# A minibinder against a bacterial gamma-glutamylcyclotransferase

An arginine on a loop is the landmark of this site on a bacterial gamma-glutamylcyclotransferase. It follows a phenylalanine and a proline, and the starting design, a helical minibinder of 65 residues, lay across all three. All structures and outcomes here were computed, so they are plausible predictions that no experiment has checked.

Target: MYYFAYGSNMDQADLDRWCEEKGFKKIHFKQVIPAKLVGYQLLFNYYSLSRAGGAANIQESTDHGVYGLLVELEDQHLLTIRAKEGFPRNYDEIFVDVEGLDGTTYQDVVTYQVVPAKRTSDHQPPSRYYLDLIIHNARKYGFPMDYIRMLEGVRHQQK

Starting design: MDPELDKKLDELLDRLFAAAANPDASDEEIKALGKAIREVAGKIEPEAIERYQKVIERLLRDRRR

The two are predicted to dock like this:
């Protein structure tokens, strides 16, 4: 099955560390493809207790797109992703179509969106560490420079 | 909101999905975690109880396949 990661789950080391700490088997990604989710905007309107700061969310926005990683994984590993996302409490599952930067369109891709009750009206600054996980992978996987500059401009916690 | 109950609900959800991902875990363990989740949620997120119940029922159904 296909999963779209746009936040800290793009970072393999962070995900591996979480799995080890929580007693989940490591997730084996069969395929990782840079991709774009058209018609959504990345924002930080959710405060994560585990991150002690803002965490990434997506919401529909006609003129925007969110870059991330399209990941092929075995169905059993979705349970691990659900746990990391705090599903269904913090994030809920949505199904979207994404455009791989390789030119392929992938349909019915699962991704995660903050539940309405947890969305804040104002920006919640992410920690520098959390934001750097996203920026690092955006550079590693060749996301457009305009998107990376937008990430670098996100207001983050000073400590 | 009670910070201890908030943290407990997150910990119970982690345990639920860990048990669901473990083929050696029993259905009884998943049901017990589900009950504990609903009890804590009833105190701090009563509007979400039906969502938790549906997730637990789906996890149990999927394990029988």

Binder helices 1 and 3 and the loop residue E45 surrounded the target's arginine, R89. Further along, helix 1 covered a largely nonpolar patch made of target F24, L79, A83 and F87. Mutations always refer to the binder, and each variant was made from and compared with the baseline, the best design up to that point.

## Helix 3 and the surroundings of R89

E57D was predicted to be tolerated, and the baseline stayed as it was. Neither acid made a lasting contact from this helix 3 position, so shortening the side chain probably mattered little.

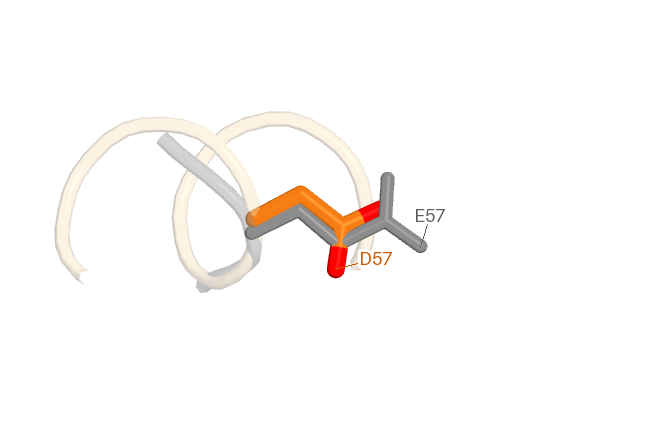
E57D, with no target residue near enough to draw; close-ups show old side chains in gray, new ones in orange and target residues in blue. These views use one predicted model apiece and draw its polar contacts as dashes; the discussion ignores those that don't recur across predictions.

L9S/Y52W was predicted to be severely damaging. L9 in helix 1 had rested against target R89, and Y52 in helix 3 against P88 and R89, but the variant could not be placed reliably. Either the small polar serine or the bulky tryptophan could have been responsible.

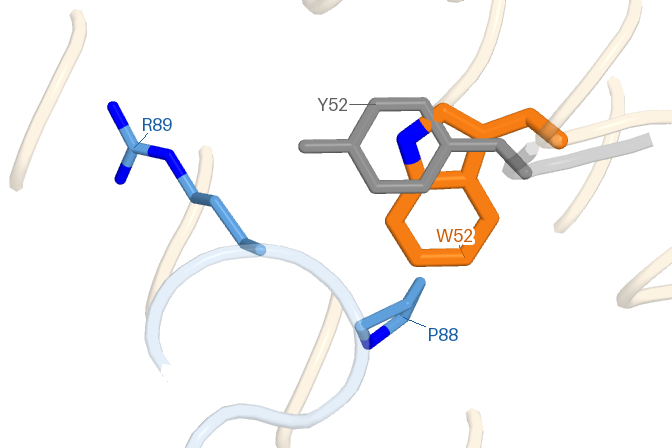
Y52W beside target P88 and R89, with the variant overlaid on the earlier pose.

L13M left predicted affinity about level and was not kept. The helix 1 leucine had lain against target R89, whereas the similarly sized methionine only grazed F87 and P88.

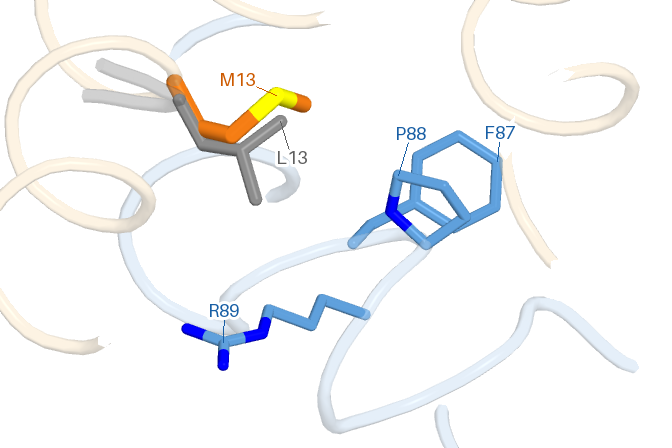
L13M with target F87, P88 and R89.

With E45K, predicted affinity fell steeply. The loop glutamate had formed a salt bridge with target R89, and the lysine variant had no dependable pose. A positive charge beside the arginine probably turned attraction into repulsion.

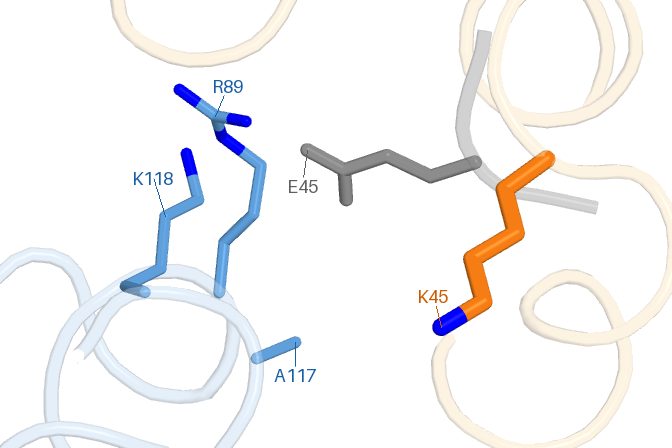
E45K with target R89, A117 and K118.

D10M was predicted to bind far more tightly and became the baseline. In helix 1, a salt bridge to target R89 gave way to methionine packing against that residue. Arginine's hydrocarbon stem and flat tip can both accept a nonpolar neighbor, which may have helped. However, binder L13 and E45 stopped packing against R89 and D6 lost a hydrogen bond to it, so the contacts did not fully explain the gain.

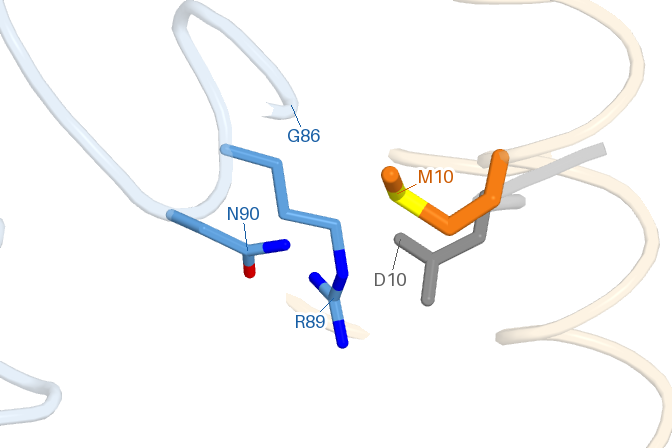
D10M with target G86, R89 and N90.

## The nonpolar patch and the P88 loop

F17A made a much poorer predicted binder. The phenylalanine had reached from helix 1 to target L79, R82, A83 and F87, and with alanine no convincing complex emerged. A methyl group was presumably too small to fill the space among them.

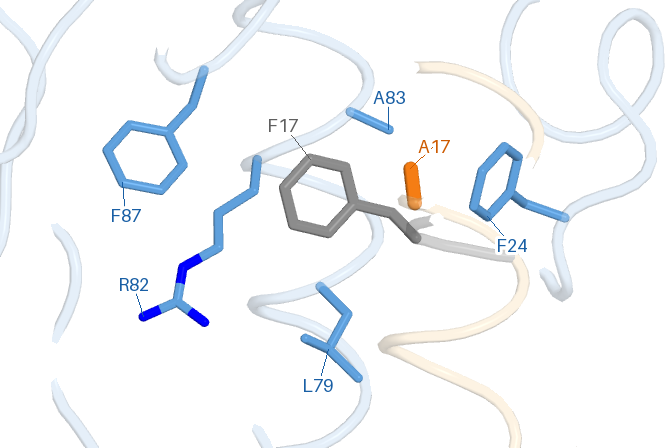
F17A among target F24, L79, R82, A83 and F87, with the variant overlaid on the earlier pose.

R51A was predicted to bind far more weakly. From helix 3, the arginine had lain against target P88 and donated a hydrogen bond to its backbone. Alanine did neither, and renewed packing between binder E45 and target R89 evidently did not compensate. The position appeared to need reach and a polar tip.

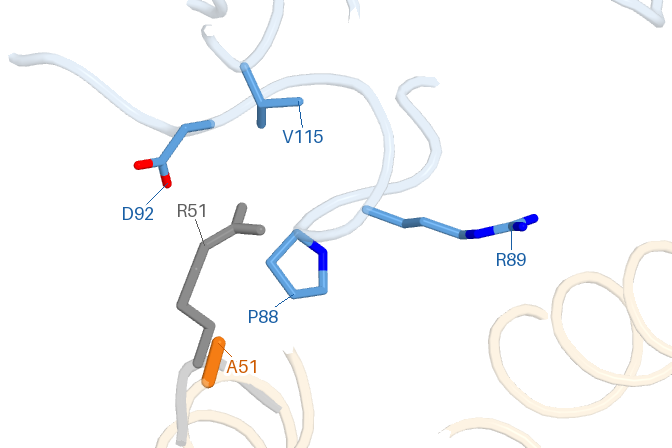
R51A with target P88, R89, D92 and V115.

Predicted affinity rose with D14I/A18K, which became the baseline. In helix 1, D14 had formed a salt bridge with target K22, while isoleucine packed against target W18, K22 and F24. At binder position 18, alanine had touched only target F24, but lysine also lay along G23 and hydrogen bonded to the K22 backbone. Both mutations covered more of this aromatic edge, and either could have supplied the gain.

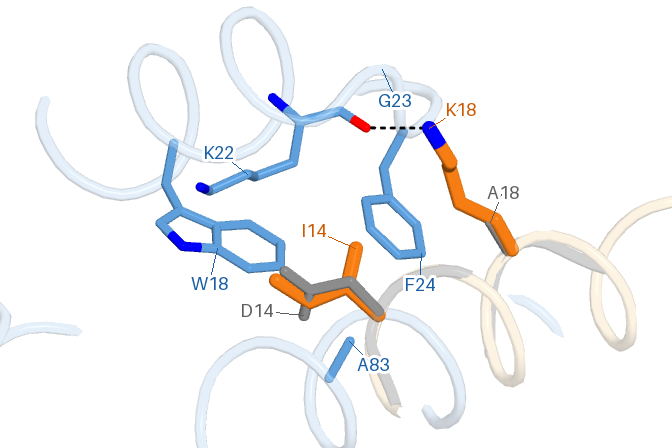
D14I/A18K with target W18, K22, G23, F24 and A83.

## The rim and the R89 side of the interface

D6N/L59R was predicted to be highly damaging. D6, early in helix 1, had formed a salt bridge with target R89, and L59 in helix 3 had just brushed L79 and R82. The variant's placement was uncertain. Losing the acid or bringing a positive charge near target R82 could each explain the result.

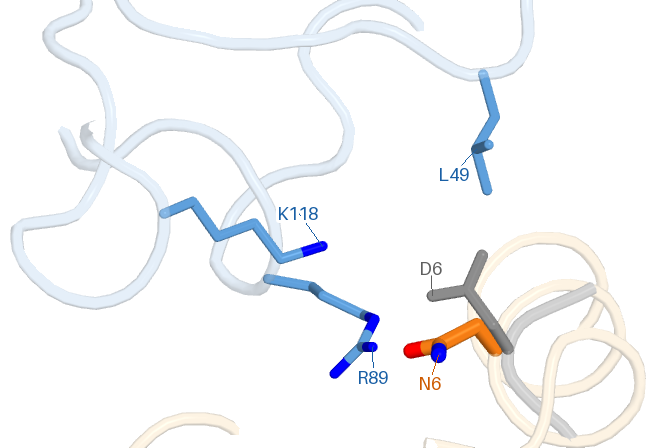
D6N with target L49, R89 and K118, the variant overlaid on the earlier pose.

E45D/R51K was predicted to be tolerated but was not adopted. The shorter acid lost the salt bridge to target R89. Binder R51 had only skimmed the target in this baseline, whereas lysine packed against P88, hydrogen bonded to its backbone and paired with D92. Gains and losses may have cancelled.

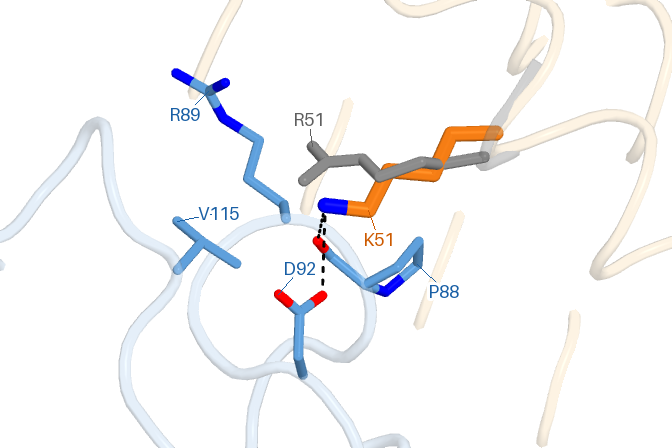
R51K with target P88, R89, D92 and V115.

M10D/A48M was a better predicted binder and became the baseline. Position 10 gave up packing against target G86 and R89, regained its salt bridge and added a hydrogen bond to N90. Binder D6, L13 and E45 also recovered their earlier contacts with R89. In helix 3, methionine reached target P88, where alanine had made no stable contact.

Since D10M alone had been strongly favorable, it is tempting to credit the new cover over the proline. Neither mutation was tested alone in this background, however, and the preference at position 10 may depend on its neighbors.

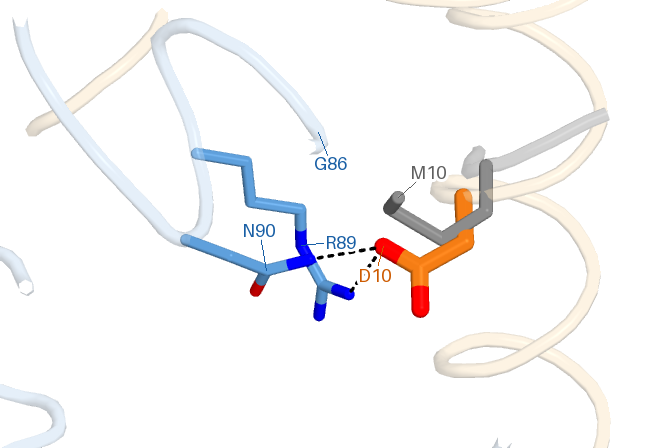
M10D with target G86, R89 and N90.

## Contacts along both helices

Predicted affinity fell with F17V/R51I. Valine still touched target R82 and F87 but no longer L79 or A83. Isoleucine exchanged the arginine's P88 packing and D92 salt bridge for contact with target V115. The binder shifted, and its hydrogen bonds to target N90 and K22 disappeared. Both mutations shortened side chains that had been sensitive to alanine, so both may have contributed.

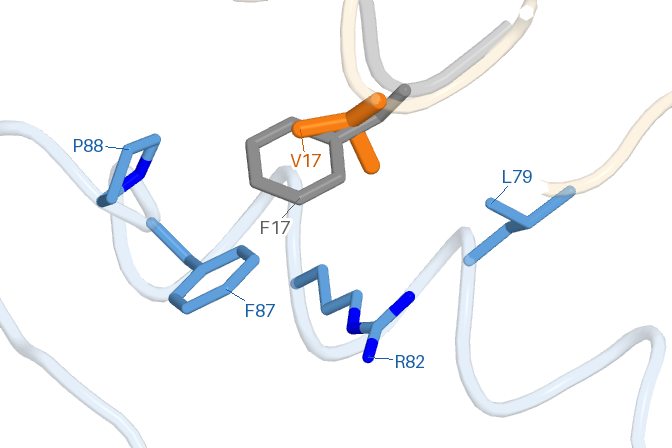
F17V with target L79, R82, F87 and P88, the old binder overlaid on the new pose.

D6L/A20G was predicted to bind more weakly. Leucine only grazed target R89, where aspartate had provided a salt bridge and a backbone hydrogen bond, and binder D10 lost its bond to target N90. Position 20 remained at the fringe of target L79, although glycine could also have loosened helix 1.

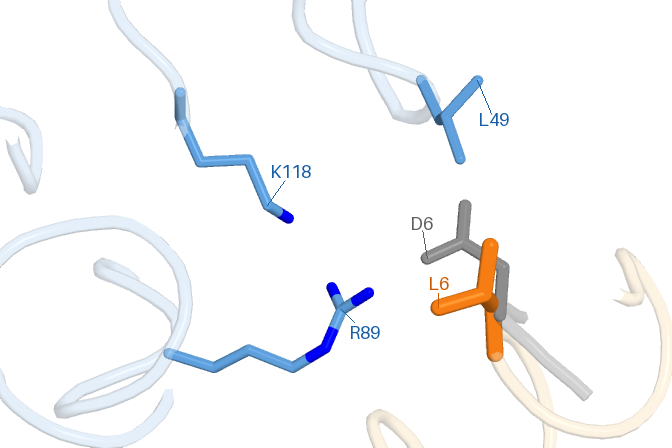
D6L with target L49, R89 and K118.

K18I/L59V gave a poorer predicted binder. Isoleucine kept the contact with target F24 but lost G23, and its side chain could not hydrogen bond to the K22 backbone. Valine gave up a marginal contact with target L79. Binder I14 also moved off F24 and M48 off P88, so the cost may have been spread across the interface.

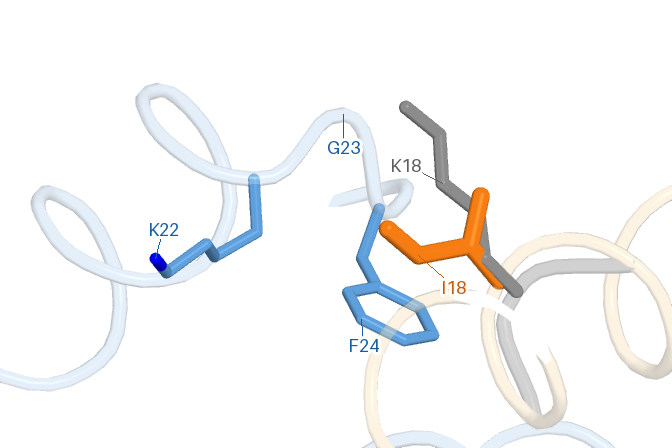
K18I with target K22, G23 and F24.

K18Q/E45Q was predicted to be damaging. Q18 preserved the hydrogen bond to the target K22 backbone and the F24 contact, but not the packing against G23. Q45 replaced a salt bridge to target R89 with a neutral hydrogen bond, and binder D6 lost its backbone bond to that residue. Weaker charge pairing was one plausible cause.

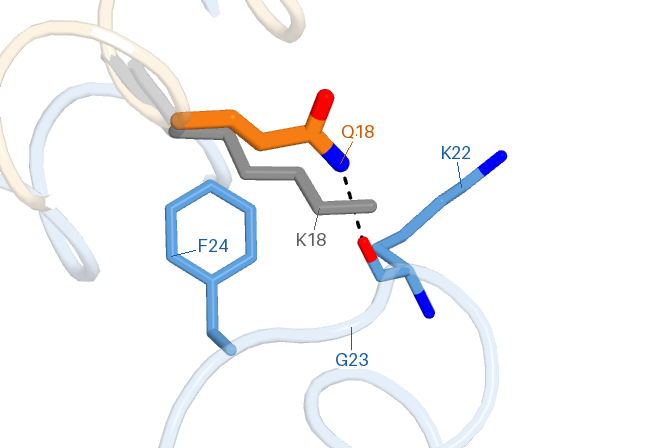
K18Q with target K22, G23 and F24.

Predicted affinity hardly moved with R51K/Y52S, and the baseline was retained. Lysine stayed against target P88 without the D92 salt bridge, while serine lost the tyrosine's contacts with P88 and R89. Binder M48 now reached R89 and E45 paired with target K118, perhaps making up the difference. The tyrosine thus seemed dispensable in this setting.

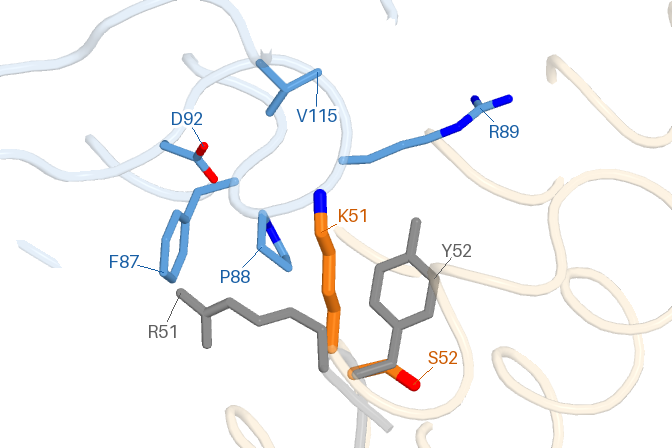
R51K/Y52S with target F87, P88, R89, D92 and V115.

D10Q/A21M lowered predicted affinity. Glutamine kept neither of the aspartate's interactions with target R89 and N90. Methionine at helix 1 position 21 added target F24 to the existing L79 contact, but binder F17 lost touch with L79, which suggested crowding. Charge loss alone was an incomplete explanation, since neutral methionine had earlier done well at position 10.

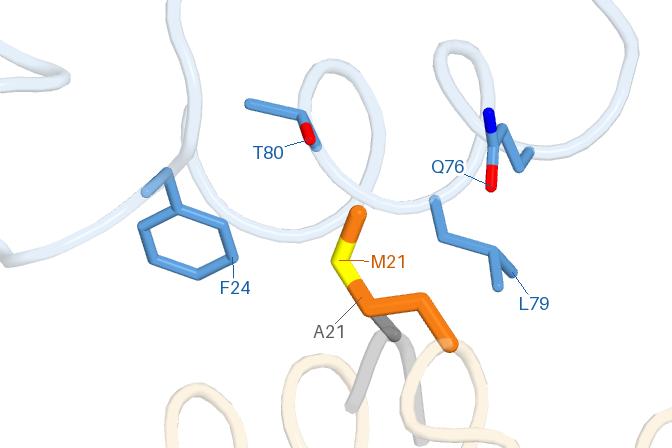
A21M with target F24, Q76, L79 and T80.

F17Y/K18M was predicted to be tolerated, without displacing the baseline. Tyrosine held target R82, A83 and F87 and traded the L79 contact for a hydrogen bond to the F87 backbone. Methionine lost the lysine's hydrogen bond but lay along target K22, G23 and F24. Keeping an aromatic ring and a long, flexible chain probably preserved the fit.

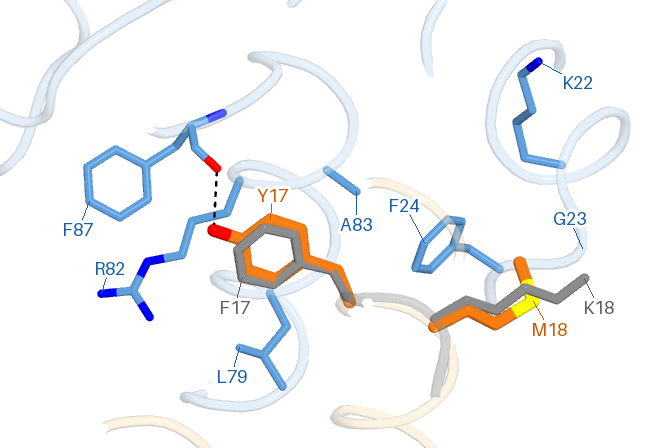
F17Y/K18M with target K22, G23, F24, L79, R82, A83 and F87.

## The complex as a whole

The best design came from the M10D/A48M variant and differed from the start by D14I/A18K/A48M. It was predicted to bind far more tightly than the starting design, with a confidently modelled interface.

Final design: MDPELDKKLDELLIRLFKAAANPDASDEEIKALGKAIREVAGKIEPEMIERYQKVIERLLRDRRR

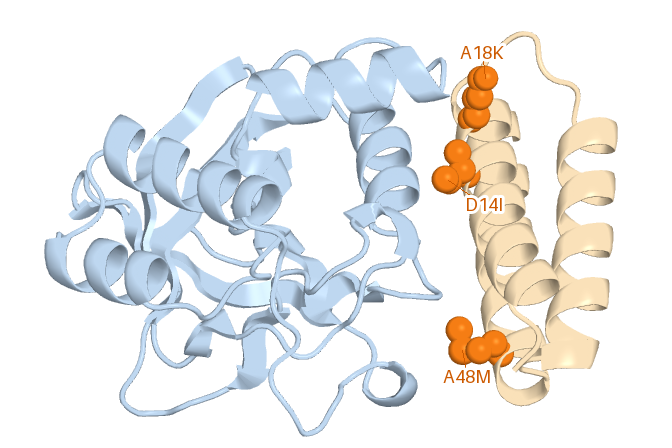
The final complex, with the target in pale blue, the binder in pale orange and side chains that differ from the start as orange spheres.

The predictions favored an aromatic ring at binder position 17, set among target L79, R82, A83 and F87. They also favored a long basic residue at 51, near target P88 and D92. Around target R89, the preferred arrangement had acids at 6 and 45 and nonpolar packing from 9 and 13, with aspartate or methionine at 10 depending on context.

On evidence from paired mutations, the predictions also supported isoleucine at 14 and a long, unbranched side chain at 18 over the target's K22–F24 edge, along with methionine at 48 against P88. They argued most clearly against alanine at 17 or 51 and a positive charge at 45, and more tentatively against removing the charge at 6 or 45.